Fitting a minibinder to an excisionase family DNA binding protein

The site on this target, an excisionase family DNA binding protein from Capnocytophaga, is rich in lysine and arginine, with acidic residues among them. A binder must place polar groups precisely enough to repay the cost of stripping water from that surface. Here a 91-residue minibinder is varied, and each variant is compared with the parent sequence, the best design so far. All structures and binding outcomes are computed, not measured.

Target sequence: MENISIVQNQTLEHILKKMDKLEVMIKDLRARRGQEMLTHKEVQMLLKCSRNKLEDLVRDGFIKKIQPDGKGKKVLFKRSEIEQYIENNEKIGSSKYYIPKTGASC

Starting binder: SPHMFIRPPRPNGDGTATMGLYVQPKPDEPDDYYEATGPKSEDGVTFRLRIPREYAEEARRRIAAREKGATARVVPDDDPDYAIVIITFPP

In the starting model, the binder's third strand pairs backbones with a target loop around G72, K73 and V75, while nearby side chains reach helical residues including H40, R51 and E55.

The first swap, D31E, is predicted to make the binder more potent than its parent. Binder D31, in the loop before the third strand, hydrogen bonds to target K41 and Q44 and forms a salt bridge with R51. E31 keeps only the bridge, and the binder's P30 also leaves the target. The longer acid may reach R51 with less strain. D31E joins the parent sequence.

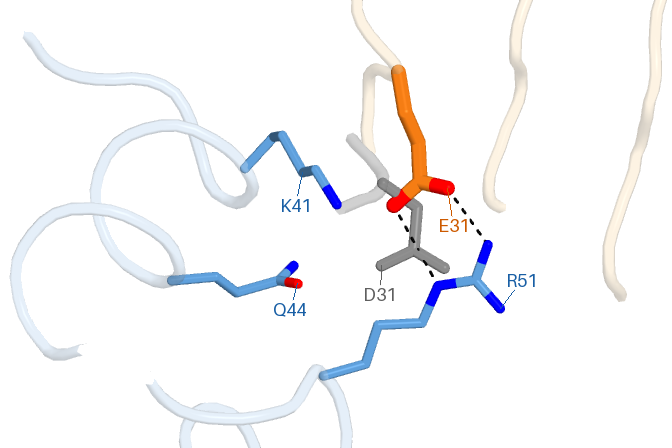
D31E beside target K41, Q44 and R51, with the old side chain gray, the new one orange and target residues blue. Throughout, dashed lines are the polar contacts of just the one model drawn; the description keeps to bonds found in a majority of the models.

What E67Q does to predicted binding is leave it about as is. Neither acid nor amide at this binder loop position holds a steady target contact, so the parent stays.

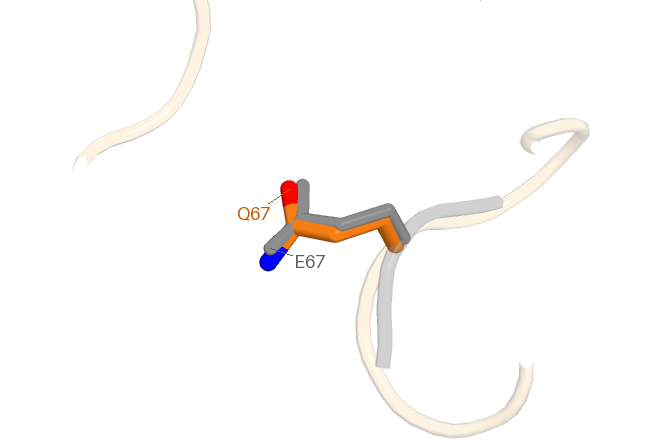
E67Q, with no target residue near enough to draw.

D81N keeps modelled affinity roughly unchanged. It removes a charge from another binder loop that makes no lasting contact from this position, and it is not kept.

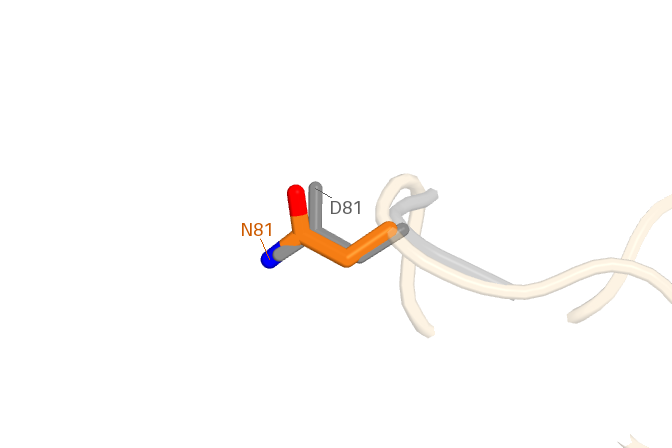
D81N, with no target residue in drawing range.

The Y33N variant is expected to bind far worse. Binder Y33, on the third strand, rests against target H40 and V75 and pairs its backbone with V75. With asparagine, the model finds no reliable placement for the binder. A small amide presumably cannot replace the ring's broad surface.

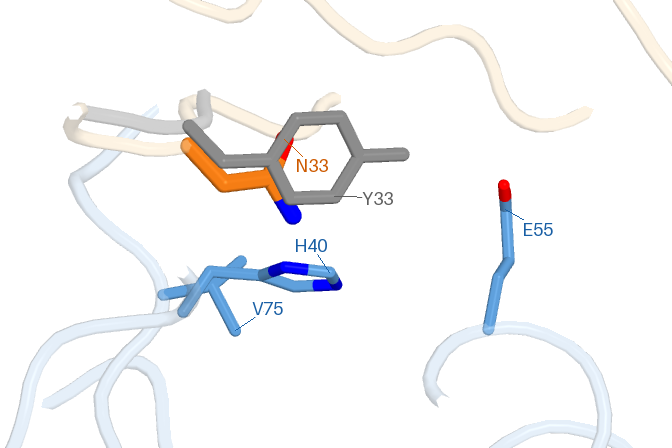
Y33N near target H40, E55 and V75.

For E35D, the computed verdict is favorable. Binder E35, further along that strand, bridges to target K65, touches V75 and makes backbone hydrogen bonds involving Q67, G72 and K73. D35 loses the K73 bond but keeps K65, G72 and V75 and hydrogen bonds to Q67 in a different way. Binder R10 also gains a salt bridge with target D56. The shorter acid seems to fit this loop better, and the parent becomes D31E/E35D.

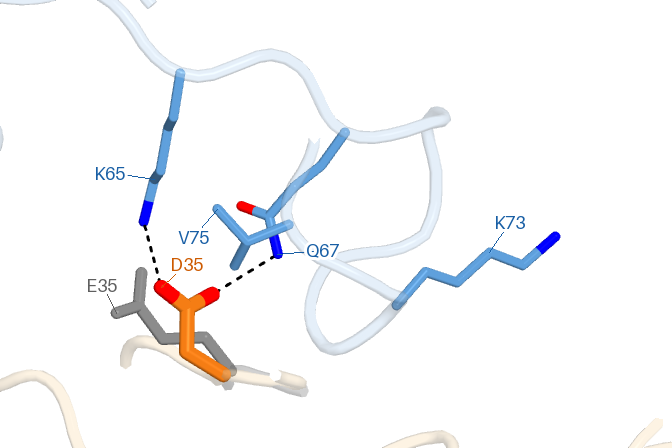
E35D among target K65, Q67, K73 and V75.

Computationally, the binder carrying P27D binds comparably to the parent. This loop position has no steady target partner before or after, so the added charge apparently goes unused. The parent stays.

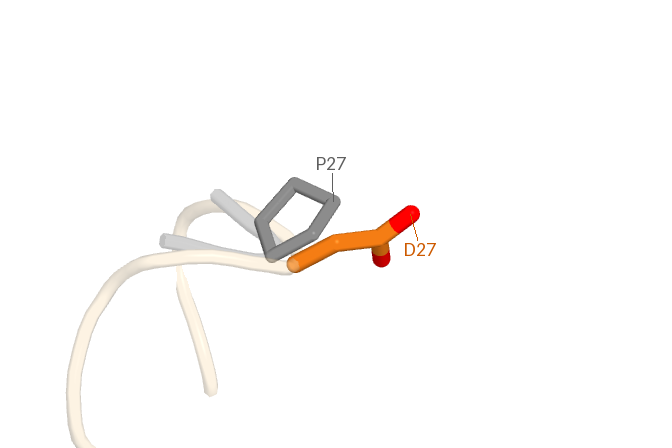
P27D, with no target residue close enough to show.

D81N, now on the D31E/E35D parent, is predicted to leave the binder about equally potent. The position again makes no persistent target contact, and the swap is set aside.

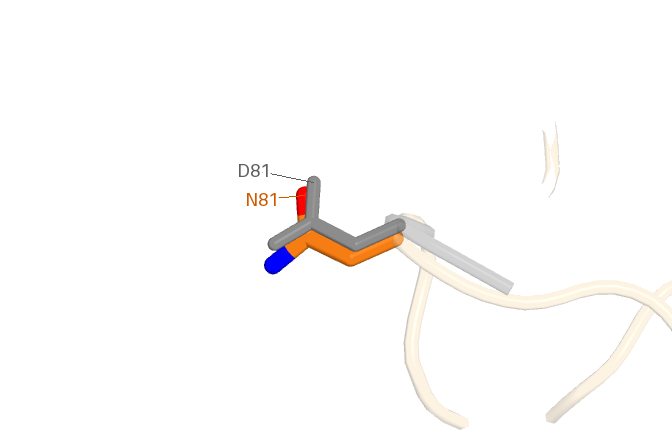
D81N, with no target residue drawn nearby.

What A36G is predicted to do to binding is weaken it greatly. Alanine and glycine at this third-strand position both just graze target G72, so contacts do not explain the loss. Glycine's flexibility may unsettle the strand that meets the target.

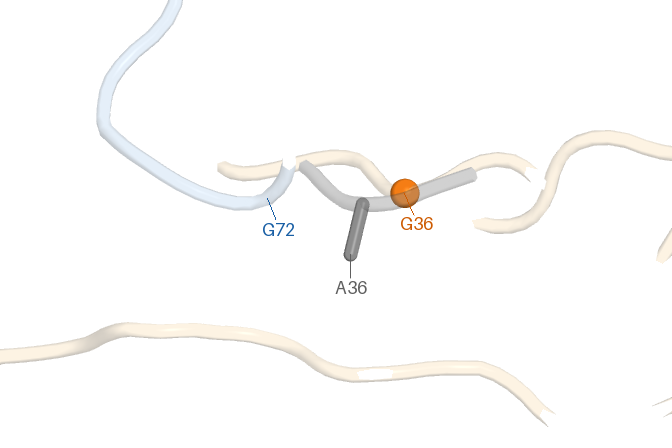
A36G next to target G72.

E67Q, repeated on the current parent, leaves expected affinity about the same. Neither residue engages the target steadily, and E67 remains.

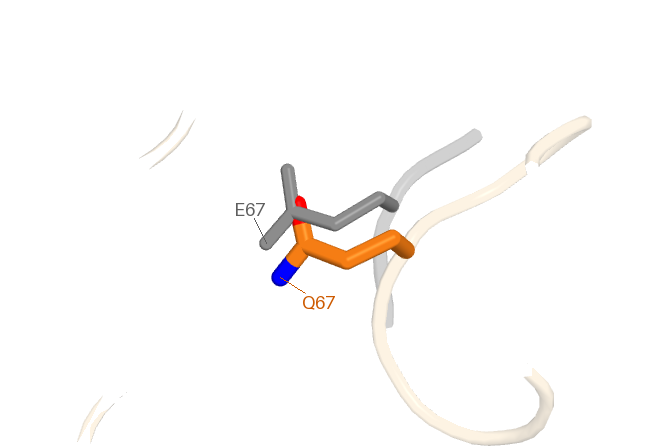
E67Q, too far from the target for any of its residues to appear.

The D32Q variant is predicted to bind much worse. Binder D32, at the start of the third strand, lies against target K74 and forms a salt bridge with it. The glutamine variant has no dependable bound arrangement. Losing the charge is a plausible cause, though the side chain also grows longer.

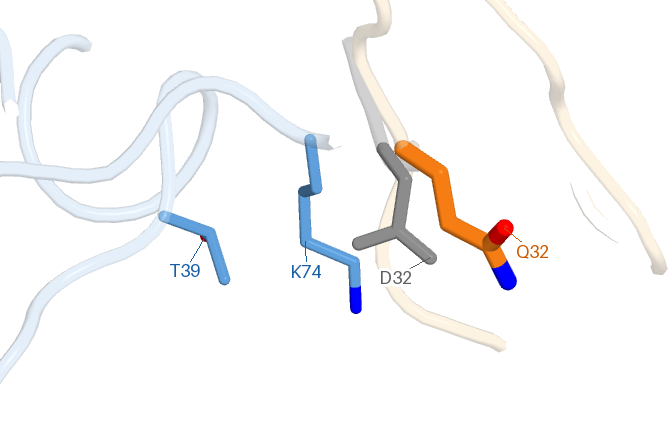
D32Q laid onto the earlier design's pose, near target T39 and K74.

For E31N, the modelled verdict is strongly unfavorable. The parent's E31 bridges to target R51, whereas the N31 binder cannot be docked with confidence. Both aspartate and glutamate form that bridge, and asparagine is about the size of aspartate, so the missing charge is the likely problem.

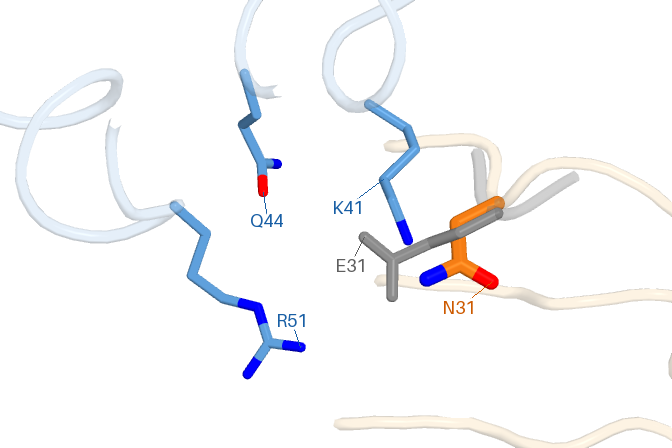
E31N beside target K41, Q44 and R51.

Computationally, the binder carrying R10E/D35E compares very poorly with the parent. Binder loop residue R10 bridges to target E55 and D56, despite sitting near R59, while D35 holds K65 and Q67. The double variant's position on the target is uncertain. D35E undoes an earlier gain, but E35 previously supported a bound model, which suggests that putting an acid beside E55 and D56 adds to the damage. R10E is not tested alone.

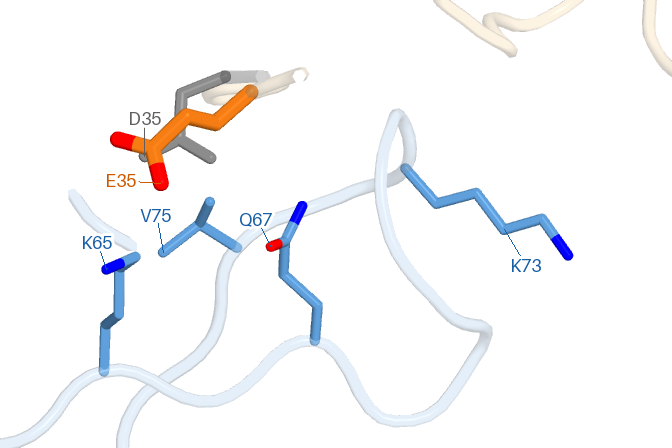
The D35E swap among target K65, Q67, K73 and V75.

F5L/A36L is expected to render the binder far less potent. Binder F5, on the first strand, only brushes target R51, as A36 does G72, yet the variant finds no convincing way to sit on the target. Such light contacts explain little. Leucine might crowd position 36 or alter the fold at position 5, and the two effects cannot be separated.

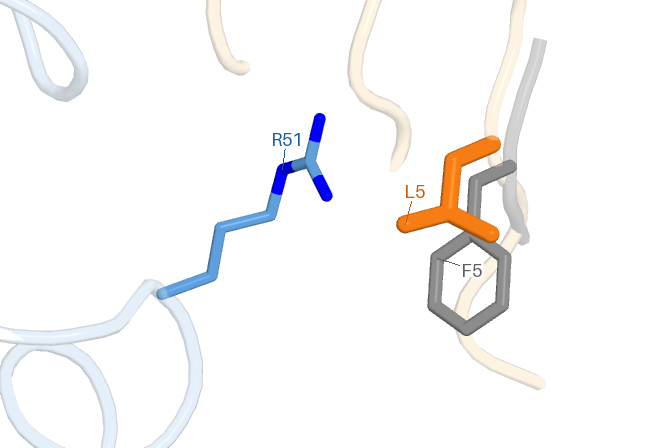
The F5L swap beside target R51.

What Y22F/Y33W does to computed binding is weaken it sharply. Binder Y22, on the second strand, lies against target H40, R51 and E55 and hydrogen bonds to E55. F22 keeps the packing but loses that bond. W33 retains the H40 and V75 contacts and spreads to E55, V58 and F77. Elsewhere some contacts form, while binder R7 stops packing against E55. The missing hydroxyl, the larger ring or both may be responsible; a wider contact surface does not ensure a better prediction.

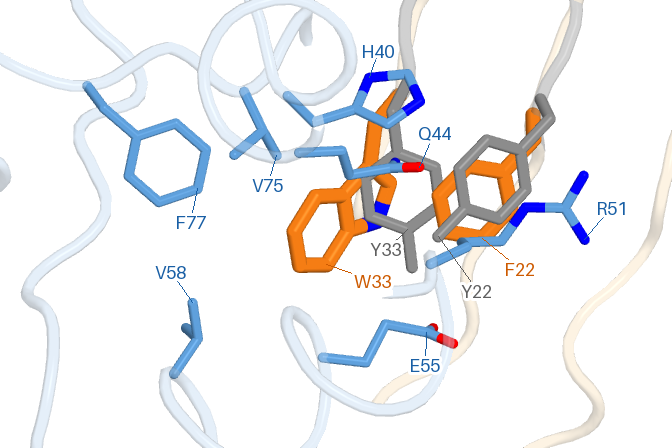
Y22F and Y33W with target H40, Q44, R51, E55, V58, V75 and F77.

Y22Q lowers predicted affinity substantially, and the model no longer settles on a trustworthy complex. Glutamine can hydrogen bond, but it lacks the flat ring that tyrosine lays against target H40 and R51. Polarity alone seems insufficient here, and Y22 stays.

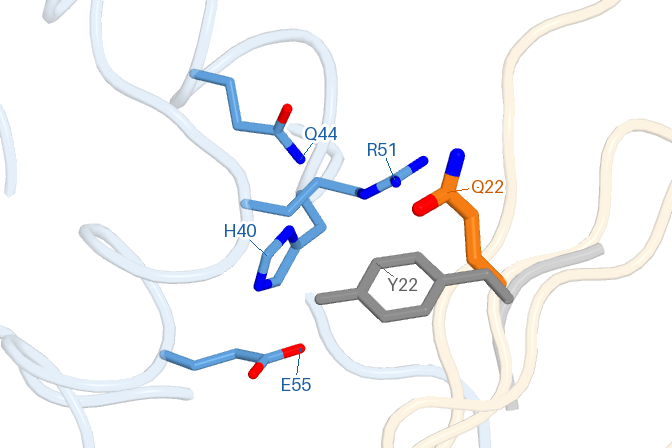
Y22Q near target H40, Q44, R51 and E55.

The D81N/I84T variant is predicted to bind better. Neither binder position, 81 in a loop or 84 on the sixth strand, contacts the target steadily before or after. Elsewhere, binder D79 gains a salt bridge with target K73, and D35 adds a backbone hydrogen bond to Q67. Since D81N alone is neutral, the gain seems to need I84T, by itself or in combination, perhaps through repositioning of the D79 loop. Both swaps are kept.

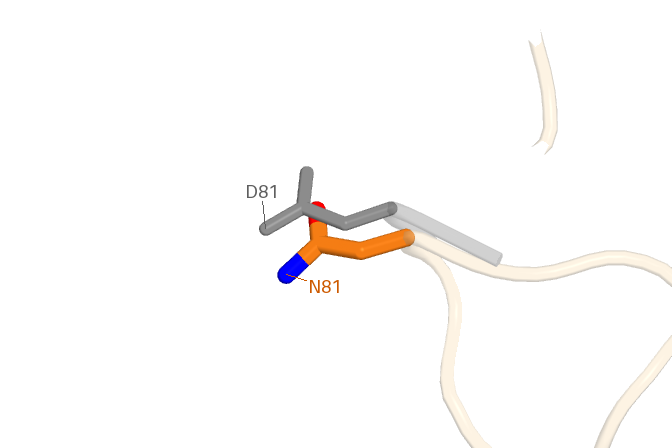
The D81N swap, with no target residue close enough to draw.

The best design overall is D31E/E35D/D81N/I84T. It has a confidently modelled interface and is predicted to bind far better than the start.

Final binder: SPHMFIRPPRPNGDGTATMGLYVQPKPDEPEDYYDATGPKSEDGVTFRLRIPREYAEEARRRIAAREKGATARVVPDDDPNYATVIITFPP

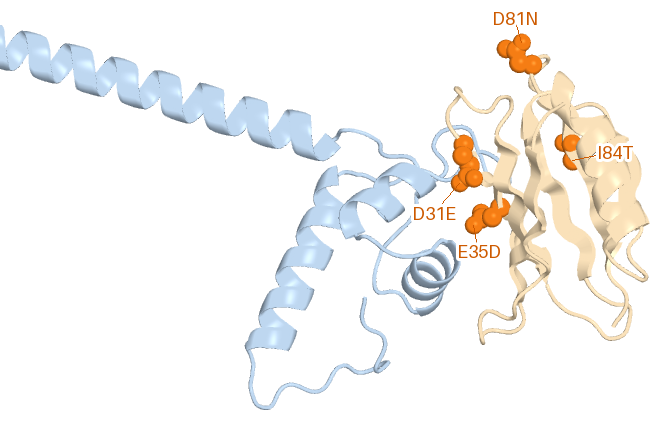
The final complex, with the target pale blue, the binder pale orange and side chains that differ from the start as orange spheres.

The predictions favor a binder that pairs a strand with the target's loop and sets acids against the surrounding basic residues: E31 at target R51, D32 at K74, D35 at K65 and D79 at K73. Length matters, with glutamate preferred at binder position 31 and aspartate at 35. Tyrosines at 22 and 33 cover target H40, R51 and V75, with Y22 also bonding to E55. The target's acidic patch, E55 and D56, is met by binder R7 and R10, and binder R50 adds a backbone bond to target G72.

The models argue against amides at binder positions 22, 31, 32 and 33, and against glycine at 36. The pairs R10E/D35E, F5L/A36L and Y22F/Y33W are also disfavored. The single swaps tried at 27, 67 and 81 make little predicted difference, although D81N/I84T suggests that residues outside the interface can still help arrange those within it.